A phenylalanine on one of the target's helices offers its aromatic ring to a binder, with an aspartate on either side of it in the sequence. The target is a bacterial polymerase nucleotidyl transferase domain-containing protein, and the starting design is a helical minibinder of 65 residues. All structures and binding effects here are model predictions, so experiments could tell a different story.

Target sequence: MRPPAIQIPVEQIAAFCRRWRIRELSLFGSVLRPDFGPDSDIDVLVSYEPGVVWDFDDYAAMRDELSRTFGRHVDIVPDRAIRNPFLRESIYSTRRIVHAA

Starting binder: MKRKRSKRTEEEEKLFEKIVERLDEKYGGNFSDDDVVEVLKEFLGDELDYFFAMFLDLLLSRLRR

Backbone model:
């Protein structure tokens, strides 16, 4: 895979993951593809530490923080809630891990 | 201090609260994981939507603990 279309602020992402108790954070979807454009959202797959429970306000804060970090809208997808095995496989086979605890 | 939210996020929260209301209306607070999935399908459709996974995680975390 060639370098991604965006700069990835690895140290900021590591700090984010420690604050939000995320064991693994990956990029996937269009950000890793040639069709990524100025209006494209960044899709992020997160694996939380066991037992982590966040409410809607927490999700909104996480998305807002990551959106500021990347300079564009970010959608957060929690891996523990993906029920469709084909969707899971599609994401896992193409993702780029940015942080792993 | 209250954090400002985008219009997109505010609309998502309204939808989330409608889903919570629907679950309570339909099941009176006594529902399984599959019941949550069925109500989510009423509002969001296909489980292939990434947004589906986000709402499912929030609902199971918030309502069932």

That ring is the target's Phe56, and the binder's first helix lies against it. The third helix runs past the target's Tyr59 and Pro78, while the second reaches its Arg83. Every substitution is in the binder, and each variant is compared with the reference, the best design up to that point.

## Positions 12 and 16

Per the model, p.Glu12Arg with p.Phe16His probably lowers affinity sharply. In the reference's first helix, Glu12 packs on the target's Phe56 and forms a salt bridge with its Arg63, while Phe16 only grazes Phe56. The variant has no reliable bound structure. Facing one arginine with another is a plausible cause, though the histidine may contribute. Neither substitution is kept.

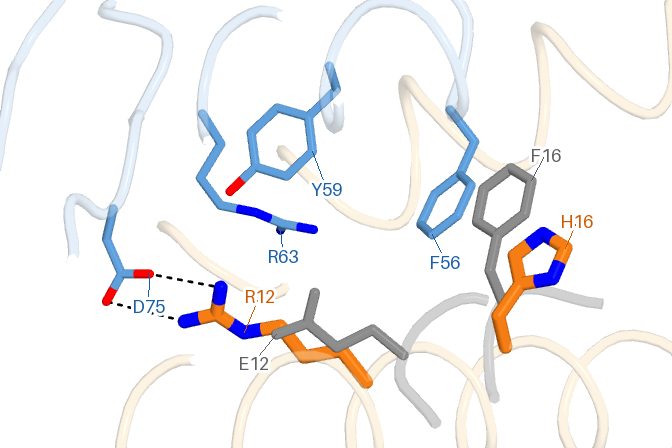
The p.Glu12Arg and p.Phe16His substitutions near the target's Phe56 and Arg63, with old side chains in gray, new ones in orange and target residues in blue. Here and below, any dashes link polar atoms that lie close in one sampled model; the description keeps to bonds found in a majority of the models.

## Position 5

Set against the reference, the p.Arg5Tyr variant is predicted to bind far more weakly. Arg5, in the binder's opening loop, rests on the target's Phe56 and Asp57 and pairs with the aspartate's charge. Tyrosine cannot make that salt bridge, which may matter in this design, but the model cannot place the variant well enough to say. Arg5 stays.

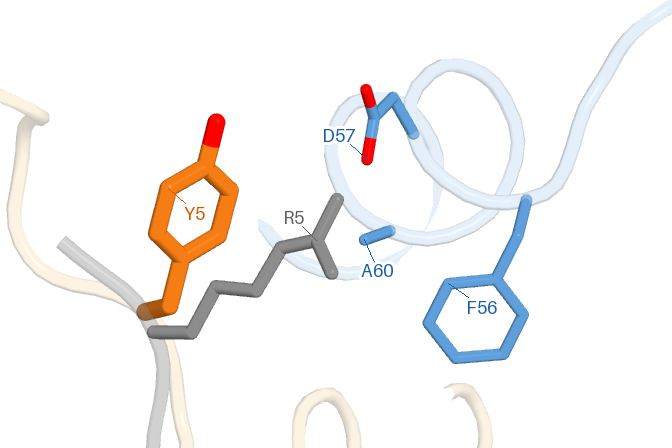
The p.Arg5Tyr variant laid onto the reference's pose, beside the target's Phe56, Asp57 and Ala60.

## Positions 5 and 57

With p.Arg5Phe and p.Asp57Lys present, the binder's hold is expected to loosen greatly. The binder's Asp57, on the third helix, hydrogen-bonds to the target's Tyr59, forms a salt bridge with Arg80 and packs around Pro78. Lysine would bring a positive charge toward that arginine, while phenylalanine gives up the salt bridge at position 5. No dependable complex emerges, and the pair is dropped.

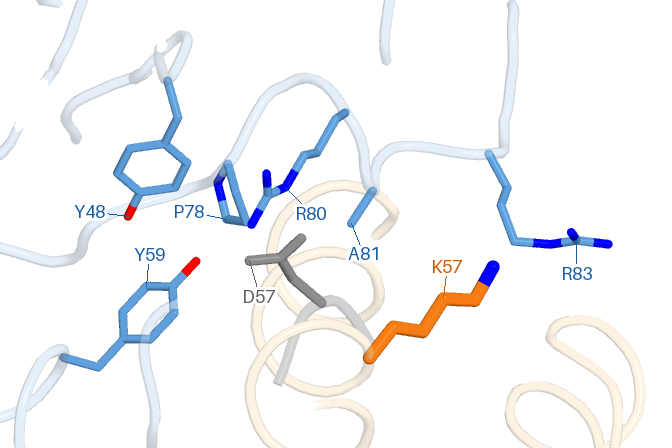
The p.Asp57Lys substitution laid onto the reference's pose, near the target's Tyr59, Pro78 and Arg80.

## Positions 57 and 65

The model suggests that p.Asp57Tyr with p.Arg65Trp cuts affinity severely. Tyrosine puts a bulky, neutral ring where the binder's aspartate meets the target's Tyr59 and Arg80. Tryptophan replaces the terminal arginine, which lies against the target's Val53. The variant's placement is too uncertain to separate their effects, and both are discarded.

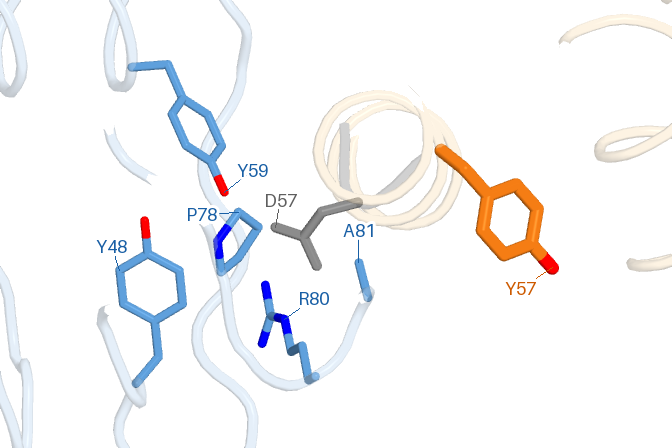
The p.Asp57Tyr substitution laid onto the reference's pose, among the target's Tyr59, Pro78 and Arg80.

## Positions 12 and 50

Next to the reference, the variant with p.Glu12Phe and p.Tyr50Glu is a much weaker predicted binder. The binder's Tyr50, early in the third helix, packs on the target's Phe28, Asp43, Val77 and Leu87. Glutamate would add negative charge to a largely nonpolar patch that already holds an aspartate, and Phe12 cannot pair with the target's Arg63. Either could explain the lack of a credible complex. The reference stands.

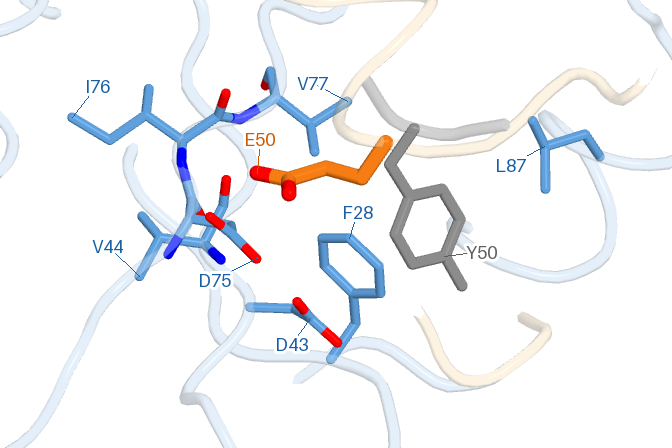
The p.Tyr50Glu substitution laid onto the reference's pose, near the target's Phe28, Asp43, Val77 and Leu87.

## Positions 34 and 61

Given p.Asp34Glu and p.Ser61Ala, the modelled hold stays about the same. On the second helix, Asp34 forms a salt bridge with the target's Arg83, whereas Glu34 finds no lasting partner here. On the third, Ser61 packs on the target's Val53, and alanine merely brushes Val53 and Trp54. Neither original contact looks essential, but the pair is not adopted.

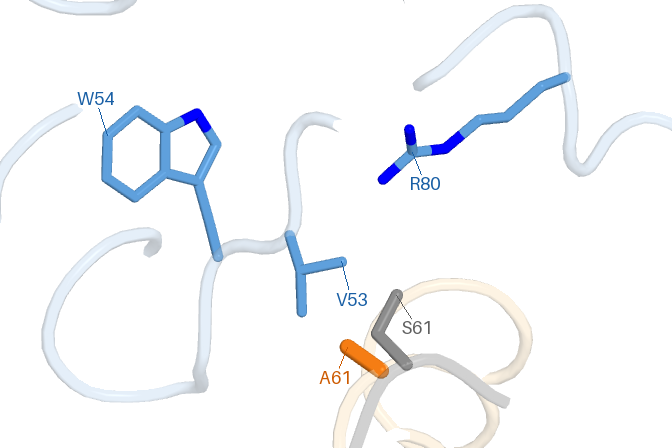
The p.Ser61Ala substitution beside the target's Val53 and Trp54.

## Positions 58 and 61

According to the model, p.Leu58Ile with p.Ser61Gly probably boosts affinity. Isoleucine packs on the same target residues as leucine, Asp55, Phe56 and Tyr59, while glycine nearly lets go of Val53. The binder's Phe55 now reaches the target's Phe56, perhaps because the third helix settles differently.

Other shifts look less helpful. The binder's Arg8 loses the target's His73 and Asp75, and its Glu13 comes near the target's similarly charged Asp55. The contacts do not say which substitution brings the gain, and both enter the new reference.

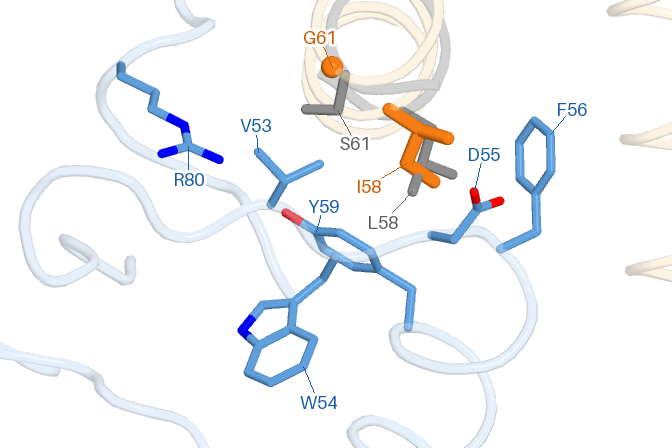
The p.Leu58Ile and p.Ser61Gly substitutions with the target's Val53, Asp55, Phe56 and Tyr59.

## Position 13

Compared with the reference, the p.Glu13Tyr variant is predicted to bind tighter. Glu13, on the first helix, packs on the target's Phe56 but holds a negative charge close to its Asp55. Tyrosine keeps the packing and removes that charge, so relief from repulsion and a good fit between rings are the likely reasons. The binder's Arg8 also regains the target's His73 and pairs with Asp41, while its Arg62 leaves Phe56. Tyr13 is carried forward.

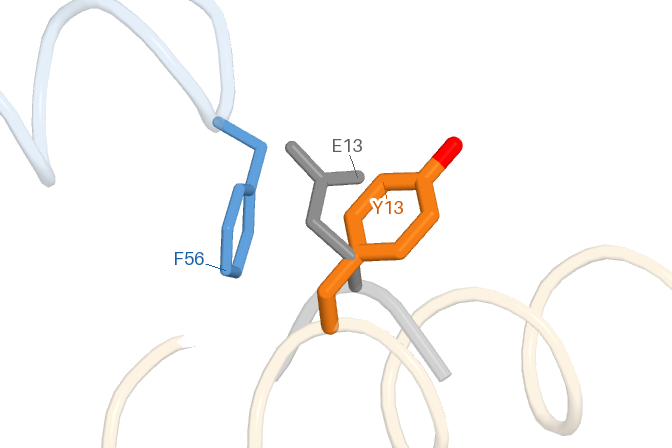
The p.Glu13Tyr substitution against the target's Phe56, with the old binder laid onto the new pose.

## Position 5 again

Provided p.Arg5Tyr is present, the binder's grip is expected to remain about as it is. Arg5 now contributes just its salt bridge with the target's Asp57. Tyrosine hydrogen-bonds to that aspartate and packs on it, Phe56 and Ala60, though the binder's Glu12 slips off Phe56. This looks like an even trade. The same substitution fared very badly in the starting design, so its effect evidently depends on the rest of the binder. Arg5 is retained.

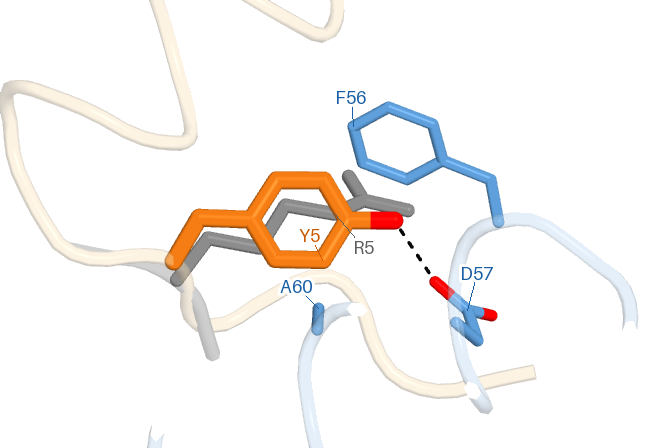
The p.Arg5Tyr substitution with the target's Phe56, Asp57 and Ala60.

## Position 54

Per the model, p.Met54Leu probably leaves affinity about unchanged. Both side chains extend from the third helix to pack on the target's Tyr59, which seems content with either nonpolar partner. Nearby, the binder's Ala53 gains the target's Ile82 while its Leu48 loses Leu87. Methionine stays.

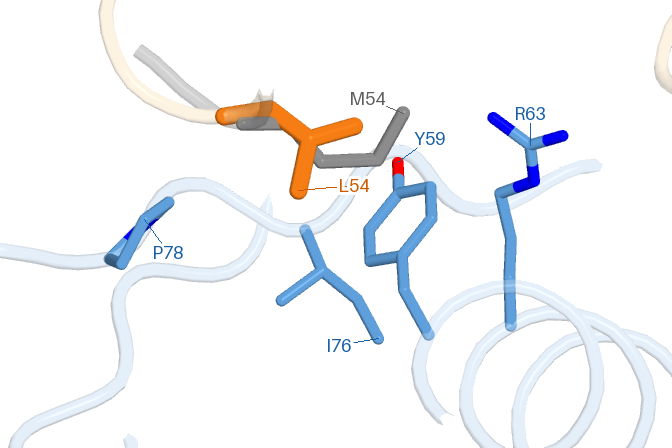
The p.Met54Leu substitution next to the target's Tyr59.

## Position 58

Measured against the reference in the model, the p.Ile58His variant binds far more weakly. Ile58 nestles against the target's Asp55, Phe56 and Tyr59, as leucine did before it. With histidine, no convincing complex forms. A flat, polar ring probably suits this aromatic surface less well than a branched hydrocarbon, and isoleucine is kept.

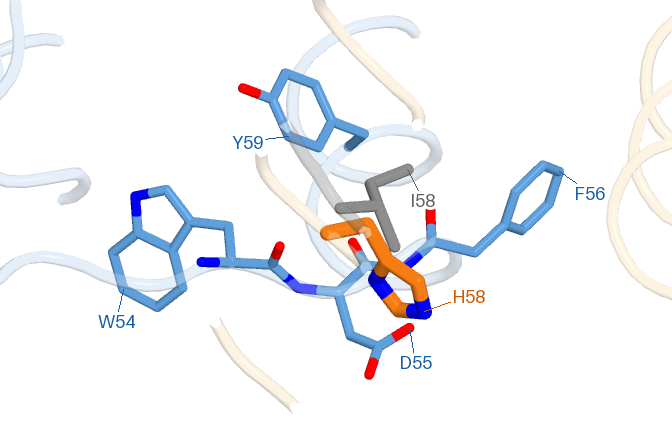
The p.Ile58His variant laid onto the reference's pose, by the target's Asp55, Phe56 and Tyr59.

## Positions 50 and 51

With p.Tyr50Pro and p.Phe51Met in place, the hold is predicted to tighten. Tyr50 lies on the target's Phe28, Asp43 and Val77, and proline trades these for Asp75. Position 51 only skims the target's Arg63 with either side chain. The binder's Glu47 gains packing on the target's Arg83 and a hydrogen bond to its backbone, and Ala53 now meets the target's Pro78.

Proline is often comfortable in a helix's first turn and may help seat this one, although the methionine could share the credit. Both join the reference.

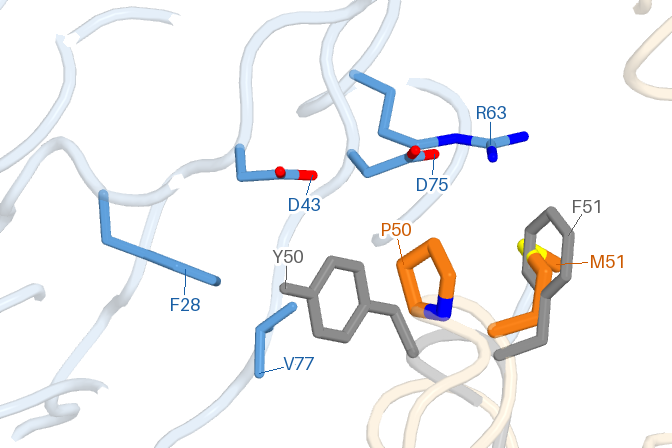
The p.Tyr50Pro and p.Phe51Met substitutions near the target's Phe28, Arg63, Asp75 and Val77.

## Positions 47 and 57

The model indicates that p.Glu47Met with p.Asp57Phe probably lowers affinity steeply. From the loop before the third helix, Glu47 hydrogen-bonds to the backbone of the target's Arg83 and Asn84 and packs on Leu87. Methionine is a poor substitute for those bonds, and phenylalanine cannot reproduce the aspartate's polar links to the target's Tyr59 and Arg80. The variant cannot be placed with confidence, and both acidic residues stay.

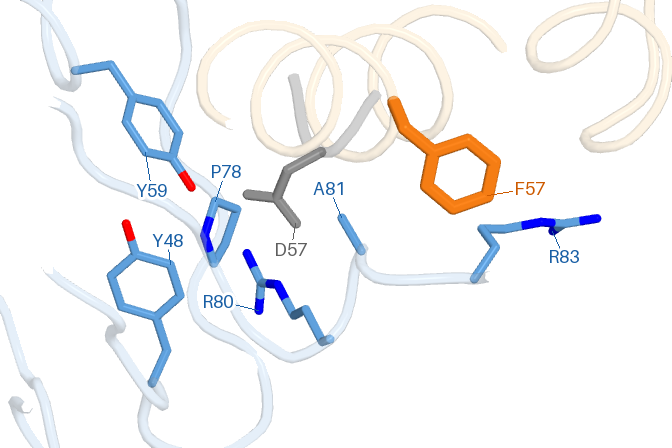
The p.Asp57Phe substitution laid onto the reference's pose, near the target's Tyr59, Pro78 and Arg80.

## Positions 8 and 16

Relative to the reference, the variant with p.Arg8Tyr and p.Phe16Trp is expected to bind more weakly. Tyr8 still packs on the target's His73 but lacks arginine's hydrogen bond to it. Trp16 rests on the target's Phe56, as Phe16 does. The binder's Thr9 also leaves that ring, and Arg5 loses its salt bridge, hinting that the new rings displace the first helix. Neither is adopted.

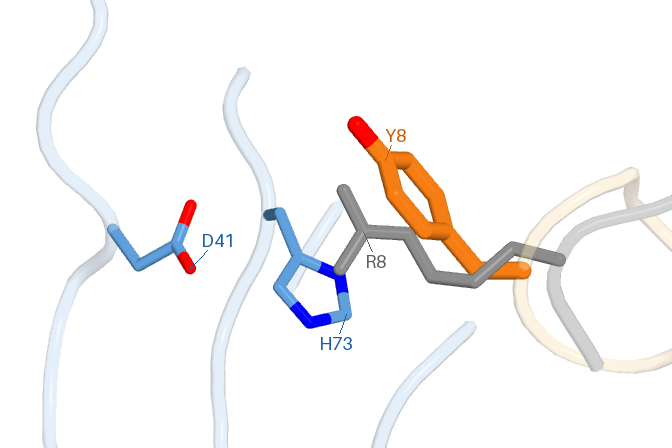
The p.Arg8Tyr substitution beside the target's Asp41 and His73.

## Position 34

When p.Asp34Glu is present alone, the predicted hold is essentially unchanged. This time the longer side chain preserves the salt bridge with the target's Arg83. Since the earlier Glu34 variant fared about as well as its own reference without that bridge, the position appears forgiving of either acid. Asp34 remains.

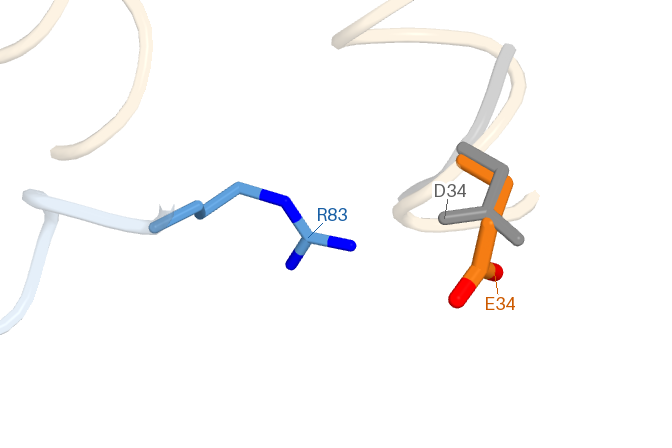
The p.Asp34Glu substitution facing the target's Arg83.

## Positions 5 and 21

By the model's account, p.Arg5Tyr with p.Glu21Lys probably does little to affinity. Tyr5 again exchanges the salt bridge with the target's Asp57 for a hydrogen bond and packs on Phe56 and Ala60, while the binder's Glu12 again leaves Phe56. Position 21, on the first helix, makes no stable contact with either charge. The reference is unchanged.

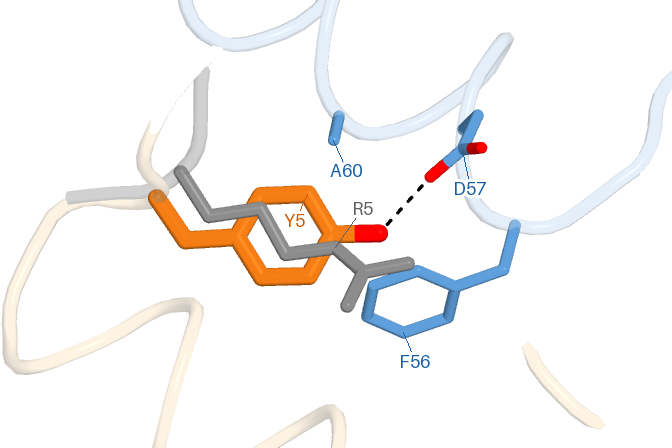
The p.Arg5Tyr substitution near the target's Phe56, Asp57 and Ala60.

## What the target wants

The best design carries p.Glu13Tyr, p.Tyr50Pro, p.Phe51Met, p.Leu58Ile and p.Ser61Gly. It has a confidently modelled interface and is predicted to bind far better than the starting design.

Final binder: MKRKRSKRTEEEYKLFEKIVERLDEKYGGNFSDDDVVEVLKEFLGDELDPMFAMFLDILLGRLRR

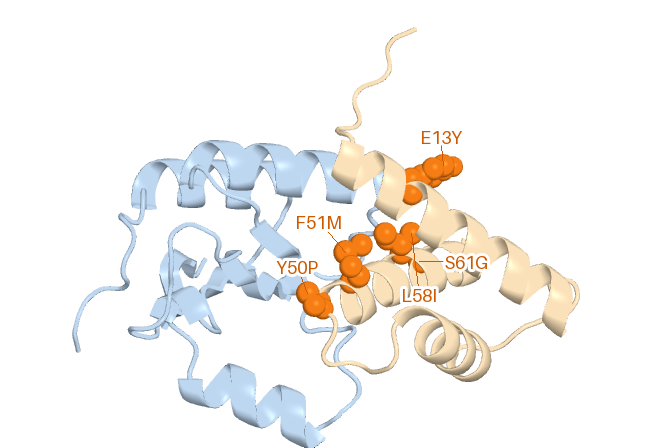
The final complex, with the target in pale blue, the binder in pale orange and side chains that differ from the start as orange spheres.

The predictions favor surrounding the target's Phe56 with aromatic and nonpolar side chains, here the binder's Tyr13, Phe16, Phe55 and Ile58. Position 13 does better with a neutral ring than with an acid near the target's aspartates. Position 58 suits a branched hydrocarbon, and position 54 accepts methionine or leucine against the target's Tyr59.

Around that core, they favor keeping the binder's polar partners: Asp57 for the target's Tyr59 and Arg80, Glu12 for Arg63, Glu47 for the backbone of Arg83 and Asn84, and Arg8 for His73. Every variant replacing one of these fares worse, though always alongside another substitution. Proline at 50 with methionine at 51 is preferred to the original rings, and glycine at 61 works alongside Ile58. Position 34 takes either acid, while position 5 accepts tyrosine only in the later designs.

The choices to avoid, by these predictions, are histidine at 58 and, more tentatively, positive charges facing the target's arginines, an acid at 50, and aromatic rings in place of the binder's Asp57.